Substitutions in a minibinder against a bacterial DUF3842 family protein

The surface covered by the binder consisted mainly of one helix of the target, a bacterial DUF3842 family protein, together with nearby loops. It presented a mixture of small residues and leucines, along with positively charged arginine and lysine side chains. The binder was a 92-residue miniprotein of helices and strands. All structures and effects were computed predictions, and no binding was measured.

Target sequence: MKIAVIDGQGGGIGKALVDAVRSAHSNGFFGQEAIELYALGTNALATSLMLRSGANYGATGENAILINAPKMDIIMGPIGIISANALLGELTPKMAEAISSAEAAKILIPIHKCNITVAGVVPKALGGYIEDAIDYVKSKMA

Starting binder sequence: MTKEEKIALKEKLKAEGASEESLQKIFRLVAYGVESISYDKEKDLITVKLYDSVDKEDMKLMAILFKLEAELNGEKTDNVKIKTSENEVLVQ

In silico complex, binder last:
């Protein structure tokens, strides 16, 4: 199973997601599923942070996201990664198009900094959203 | 990074001698100047390869930016190498 974590700016949400996926995999939460974890940062700082957290592969920038997003089974990151010009402009319109158009399931953290409100979502600390995201990853494994 | 984190990084870079023009350039370089990035788990070493058009002064500013960002996240800073074909800077 190929999972991409896409993040930018300081990479904090991406770090938390990579760490949680790797930890859950190590603890047997995903059973026998093989996981290839791709860190796709909009900048090198975010990518380096996610690589240290346990991603198998890392790549940075627009072309990396355009080439890799169509190959993924699951794409994770802050909800801004599907919004053009999000992440203070680091998320280009081409990136947003590639991510949103990919066949991959999108498991997104609804953190406020991108002017997106998802109706029905109860506010949580980041850790709570991360736990929910890991459960959704498991739900994609049949 | 948050807006607050970016402001803090800019102030620290100015204290290291960066001009306003260099600050704008360096944030573009972390997004667009990177050819490849890799992690050697055995050495705990991140290697950031930049396009050869990036000069030594900008490589030094990137090294400082990586150090400051890693410190904000509680990460090790002394295991990042920034390089081009001809030049190399170790983050310290």

In the starting model, binder residues L65, F66 and E69, on the third helix, gathered around target L45, while binder V30 and V34 met target A44. The binder's strands placed I37, Y39 and I46 along the target helix between T47 and R52. Binder N73 and E75 touched target L49, and E75 also formed a salt bridge with target K15. Each mutant was compared with the baseline, meaning the best design up to that point.

For F66N, predicted binding to the target was lower. Binder F66 had rested against target A44, L45 and S48, and with asparagine in its place the binder could not be docked with confidence. A small polar amide was presumably a poor replacement for an aromatic ring over this mostly nonpolar patch.

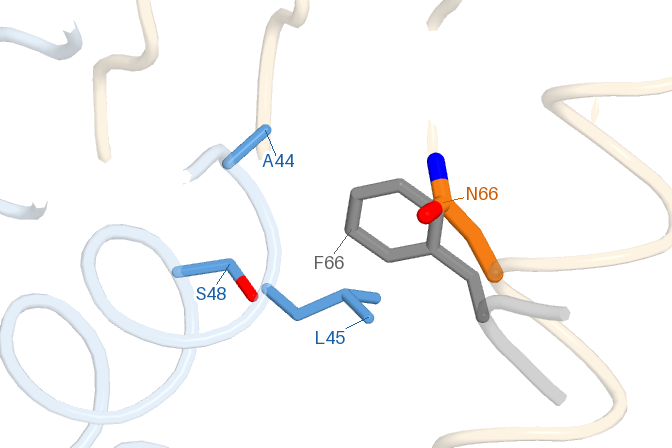
F66N is laid onto the baseline pose, with the old side chain in gray, the new one in orange and target A44, L45 and S48 in blue. These views use one predicted model apiece and draw its polar contacts as dashes; the discussion ignores those that don't recur across predictions.

The M1Y mutant brought neither gain nor loss in predicted binding and was not retained. Binder M1 had touched target Q9 and made a backbone hydrogen bond to it. Tyrosine preserved both interactions and also reached target G10 and L45, which suggested that extra contact at the chain terminus was worth little.

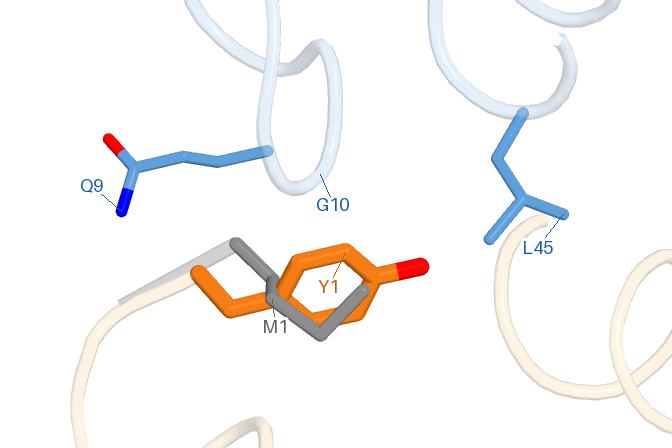
M1Y is shown with target Q9, G10 and L45.

With L65S, the binder was expected to hold the target less tightly. Binder L65 had lain against target L45, whereas the mutant gave no reliable binding arrangement. Serine is short and polar, so the likely cost was the loss of hydrophobic contact between the two leucines.

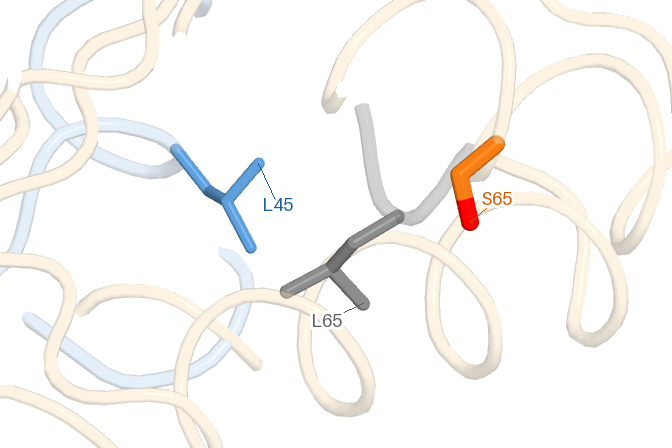
L65S is overlaid on the baseline pose beside target L45.

The F66L mutant probably bound less strongly, according to the model. No dependable pose emerged, although leucine kept the position hydrophobic. It may have lacked the broad, flat surface with which phenylalanine had spanned target A44, L45 and S48.

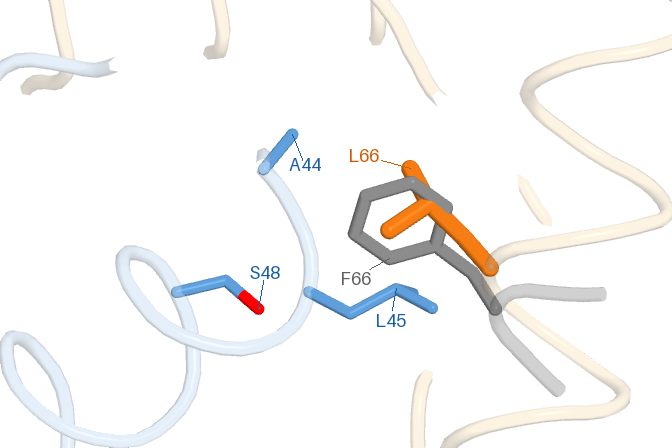
F66L is laid onto the baseline pose with target A44, L45 and S48.

The N73V mutant came out about level with the baseline in predicted binding and was not carried forward. Binder N73, on the third helix, had touched target L49, while valine met target G10 instead. Elsewhere, binder V30 lost its backbone hydrogen bond to target A44, and binder V34 and I37 lost contact with target A44 and S48, respectively. The contacts did not explain why these losses carried no evident penalty.

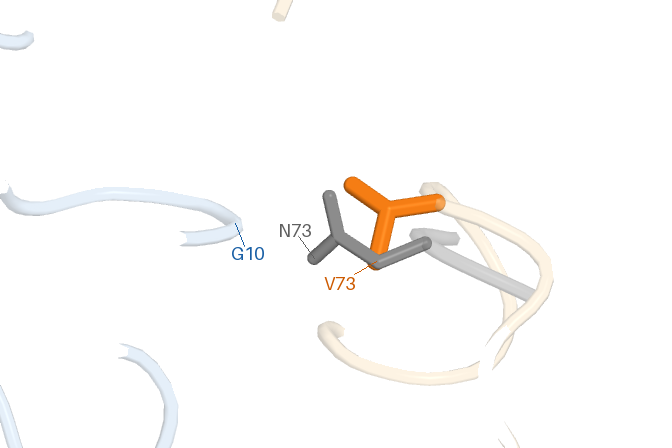
N73V is shown near target G10, with the baseline binder laid onto the mutant's pose.

The computed effect of V48Y was reduced engagement of the target. Binder V48, on the second strand, had made no consistent target contact, yet the tyrosine mutant could not be placed reliably. No lost contact at this position accounted for the result, though the much larger ring may have crowded its neighbours.

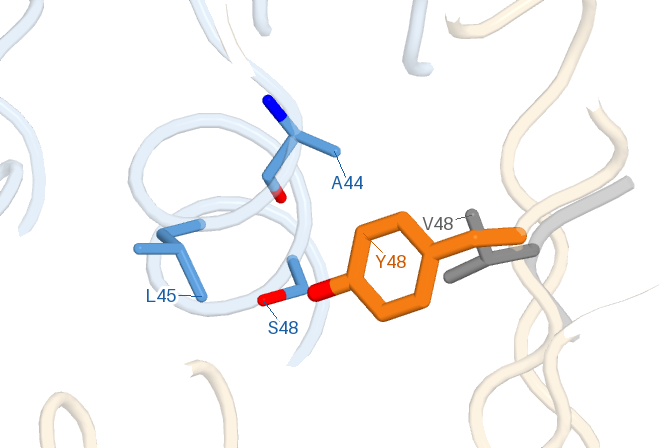
Binder substitution V48Y is overlaid on the baseline pose with target A44, L45 and S48.

For F66V, modelled binding fell below the baseline. The contacts of phenylalanine with target A44, L45 and S48 gave way to an uncertain pose. Valine, leucine and asparagine differ in polarity and branching, but all are smaller than phenylalanine and none is aromatic, which pointed to ring size or shape as the missing feature.

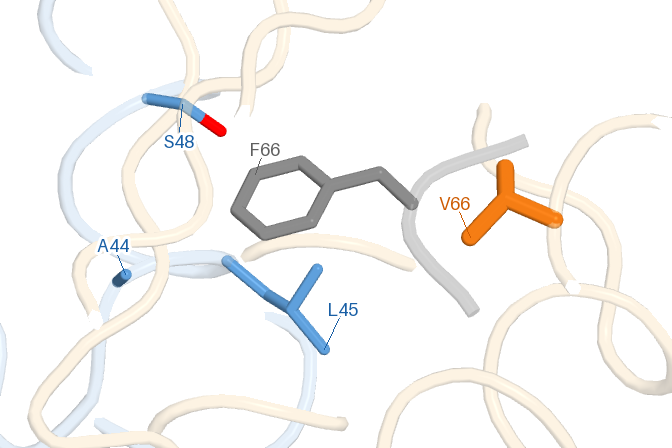
F66V is superimposed on the baseline pose beside target A44, L45 and S48.

The L65I mutant was predicted to bind worse and was dropped. Leucine had contacted target L45, but its isomer yielded no trustworthy complex. Isoleucine branches next to the backbone, which may have suited the helix or the contact less well. Taken with the serine result, this implied that shape mattered at binder position 65 and that hydrophobicity alone was insufficient.

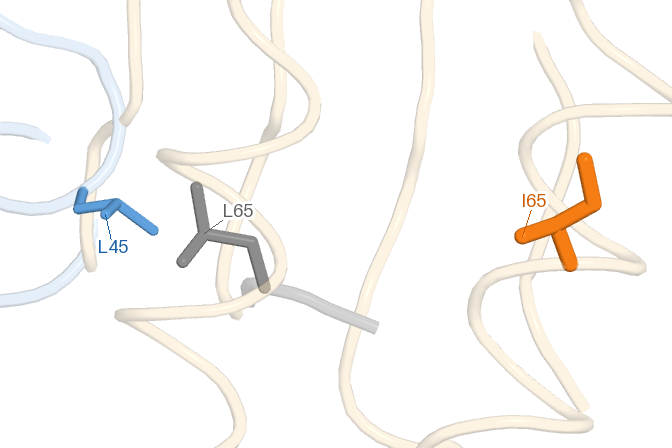
L65I is laid onto the baseline pose next to target L45.

With I37L, the prediction was for a binder that held the target less avidly. Binder I37, on the first strand, had fitted against target T47, S48 and L51, and the mutant's position on the target was left unresolved. Branching next to the backbone generally suits a strand, so moving the branch outward may have disturbed both the strand and its fit against the target helix.

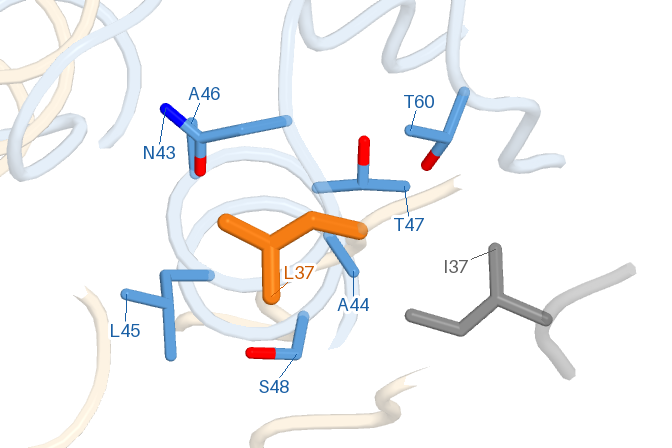
I37L is overlaid on the baseline pose with target residues N43 through S48 and T60.

The E69D mutant probably bound far more strongly, judging by the prediction, and it became the baseline. Both glutamate and aspartate contacted target L45 from the binder's third helix, and a new contact appeared between binder T77 and target R52. Aspartate keeps the negative charge on a side chain shorter by one methylene group, which may have let the binder settle more closely. The modest change in contacts did not fully explain so large a gain.

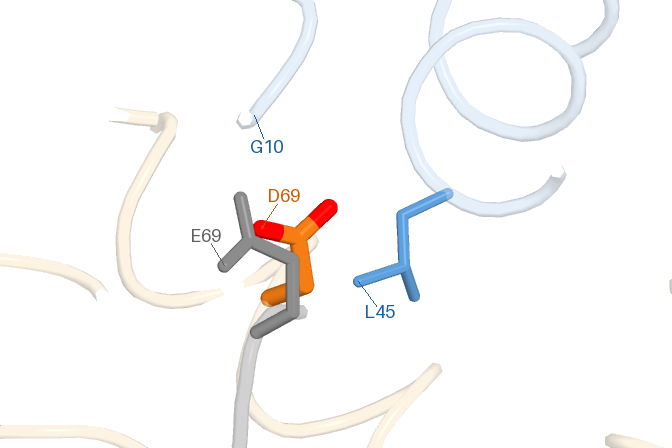
E69D is shown with target G10 and L45.

The V30A mutant, built on the E69D baseline, came out worse in predicted binding. Binder V30, on the second helix, had leaned on target N43 and L45 while making a backbone hydrogen bond with target A44. Alanine kept the hydrogen bond but lost the packing, which suggested that the two methyl groups of valine made their own contribution.

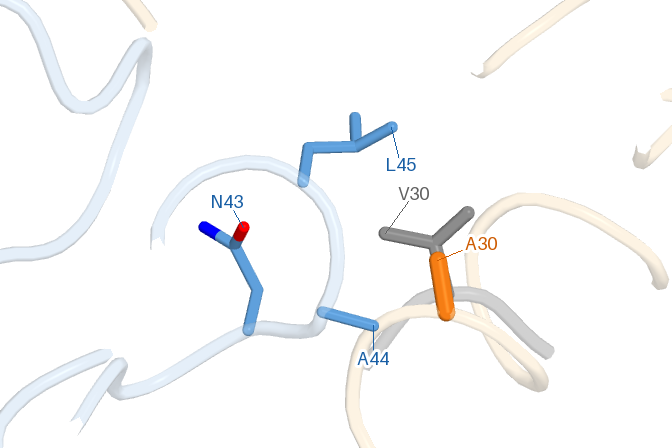
V30A is shown with target N43, A44 and L45.

The computed effect of I37L, now combined with E69D, was a large reduction in target engagement. Isoleucine had again been seated on target T47, S48 and L51, and leucine again left the binder without a well-defined placement. Seeing this in two backgrounds strengthened the inference that the site depended on the shape of isoleucine.

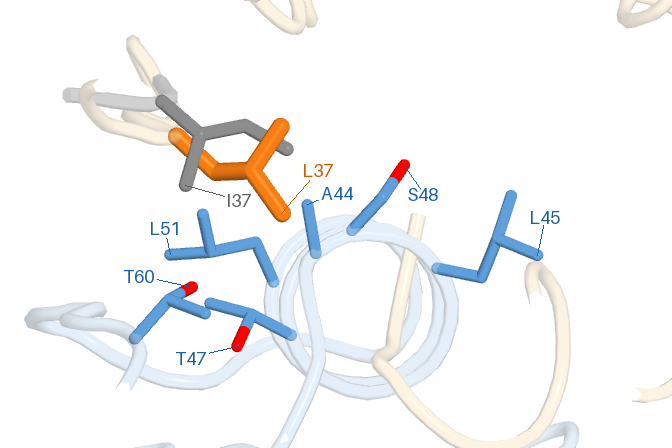
I37L is laid onto the E69D baseline pose with target A44, L45, T47, S48, L51 and T60.

For T77L, predicted binding was higher, and the substitution joined E69D in the baseline. Binder T77, in a loop, had both touched target R52 and hydrogen-bonded to it. Leucine gave up the hydrogen bond but stayed in contact. Arginine carries its charge at the end of a hydrocarbon stem, and nonpolar packing there may have been worth more than a hydrogen bond for which water could compete.

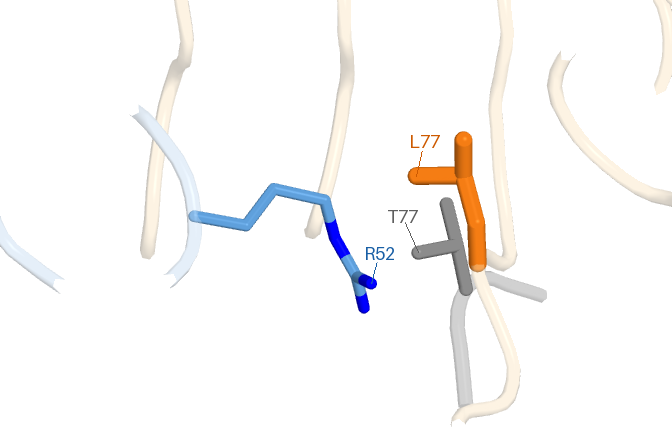
T77L is shown beside target R52.

The M1I mutant neither gained nor lost in modelled binding, so methionine stayed. Both residues contacted target Q9 and G10. Together with the earlier tyrosine mutant, this indicated that the binder's first position tolerated quite different hydrophobic shapes.

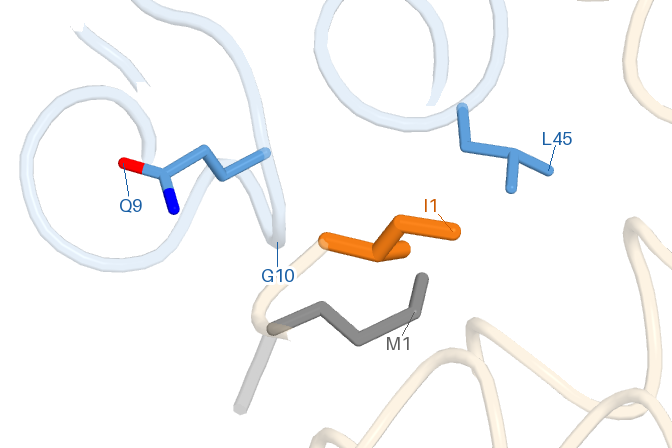
M1I is shown with target Q9, G10 and L45.

With L65W, the binder was expected to bind far less avidly. Leucine had met target L45, but tryptophan found no stable contact with the target. The binder shifted, and its M1 lost contact with target G10. The bulky indole probably did not fit, in keeping with the preference for leucine's size and shape suggested by serine and isoleucine.

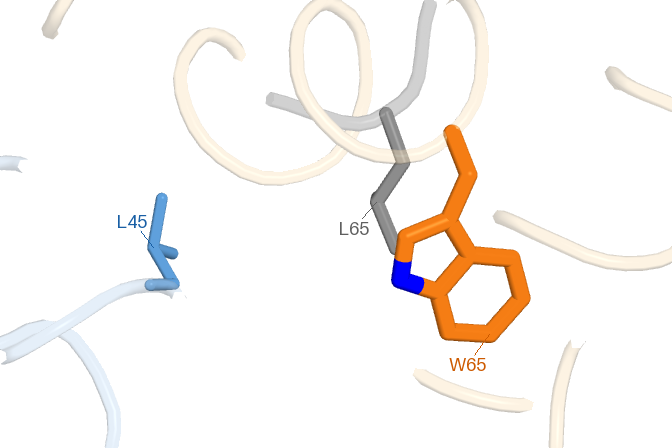
L65W is shown with target L45.

The V34I mutant probably bound much less strongly, by the model's account. Binder V34, in a loop, had sat against target A44, which isoleucine only grazed. Binder V30 also lost its packing against target N43 and A44, and binder I46 lost contact with target R52. One added carbon may have been enough to wedge apart a closely fitted region.

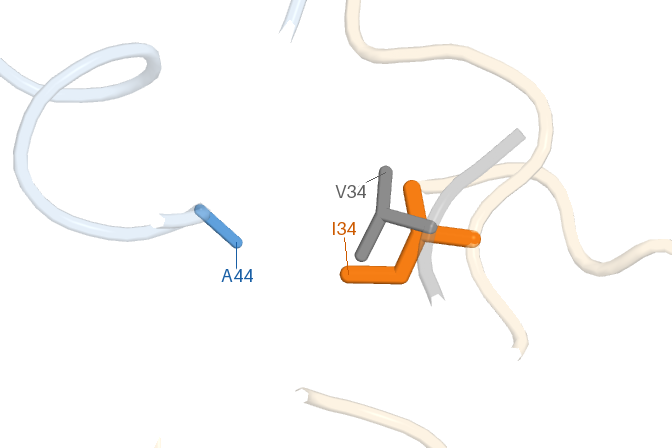
V34I is shown next to target A44.

The I46L mutant came out ahead in predicted binding and was retained. Binder I46, on the second strand, had contacted target S48 and R52, whereas leucine kept only the contact with S48. Binder M1 and I37 lost contact with target G10 and A44, respectively, and a salt bridge between binder D44 and target R52 disappeared. These changes were all losses and did not explain the improvement.

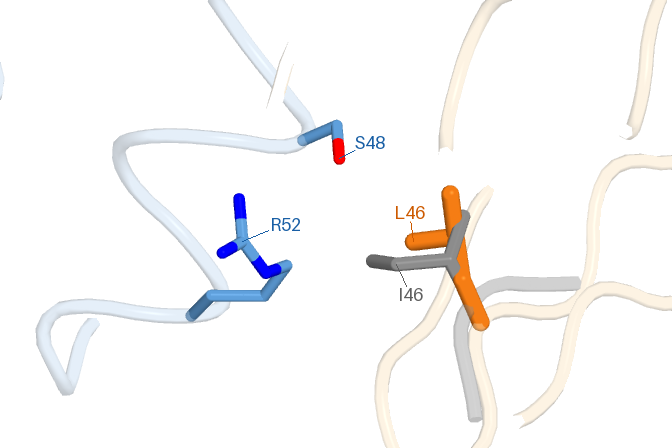
I46L is shown with target S48 and R52.

The best design overall was I46L/E69D/T77L. It had a confidently modelled interface and was predicted to bind far better than the starting design.

Final binder sequence: MTKEEKIALKEKLKAEGASEESLQKIFRLVAYGVESISYDKEKDLLTVKLYDSVDKEDMKLMAILFKLDAELNGEKLDNVKIKTSENEVLVQ

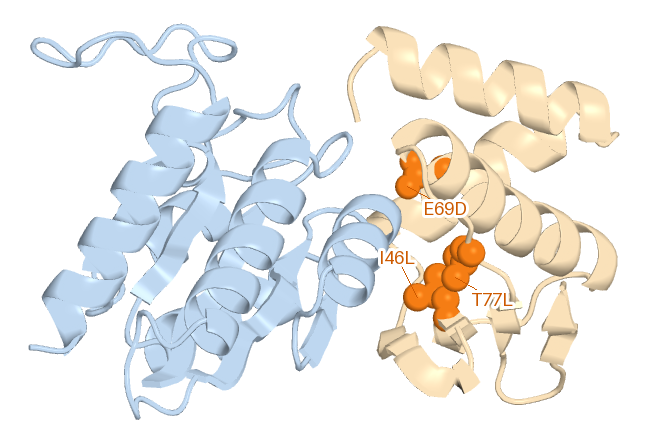
The final complex is shown with the target in pale blue, the binder in pale orange and the I46L/E69D/T77L side chains as orange spheres.

Overall, the predictions favored closely fitted hydrophobic side chains along the target helix from A44 to R52. On the binder, this meant phenylalanine at position 66 over target A44, L45 and S48, isoleucine at 37 against target T47, S48 and L51, and valines at 30 and 34 around target A44. Leucine was preferred at binder position 65, although its contact with target L45 was not evident in the final model. The shorter acid, aspartate, was strongly favored at binder position 69, and leucine was favored at 77 and 46, against target R52 and S48, respectively. In the final model, binder Y39 also lay on target L51 and R52, and binder E75 formed salt bridges with target K15 and R52, but neither position was varied.

The predictions disfavored smaller side chains at binder positions 30 and 66, larger ones at 34 and 48, and serine or tryptophan at 65, while the substitutions tried at 1 and 73 made little difference. They also argued against treating leucine and isoleucine as interchangeable on this surface, since they favored isoleucine at binder position 37 but leucine at 46 and 65.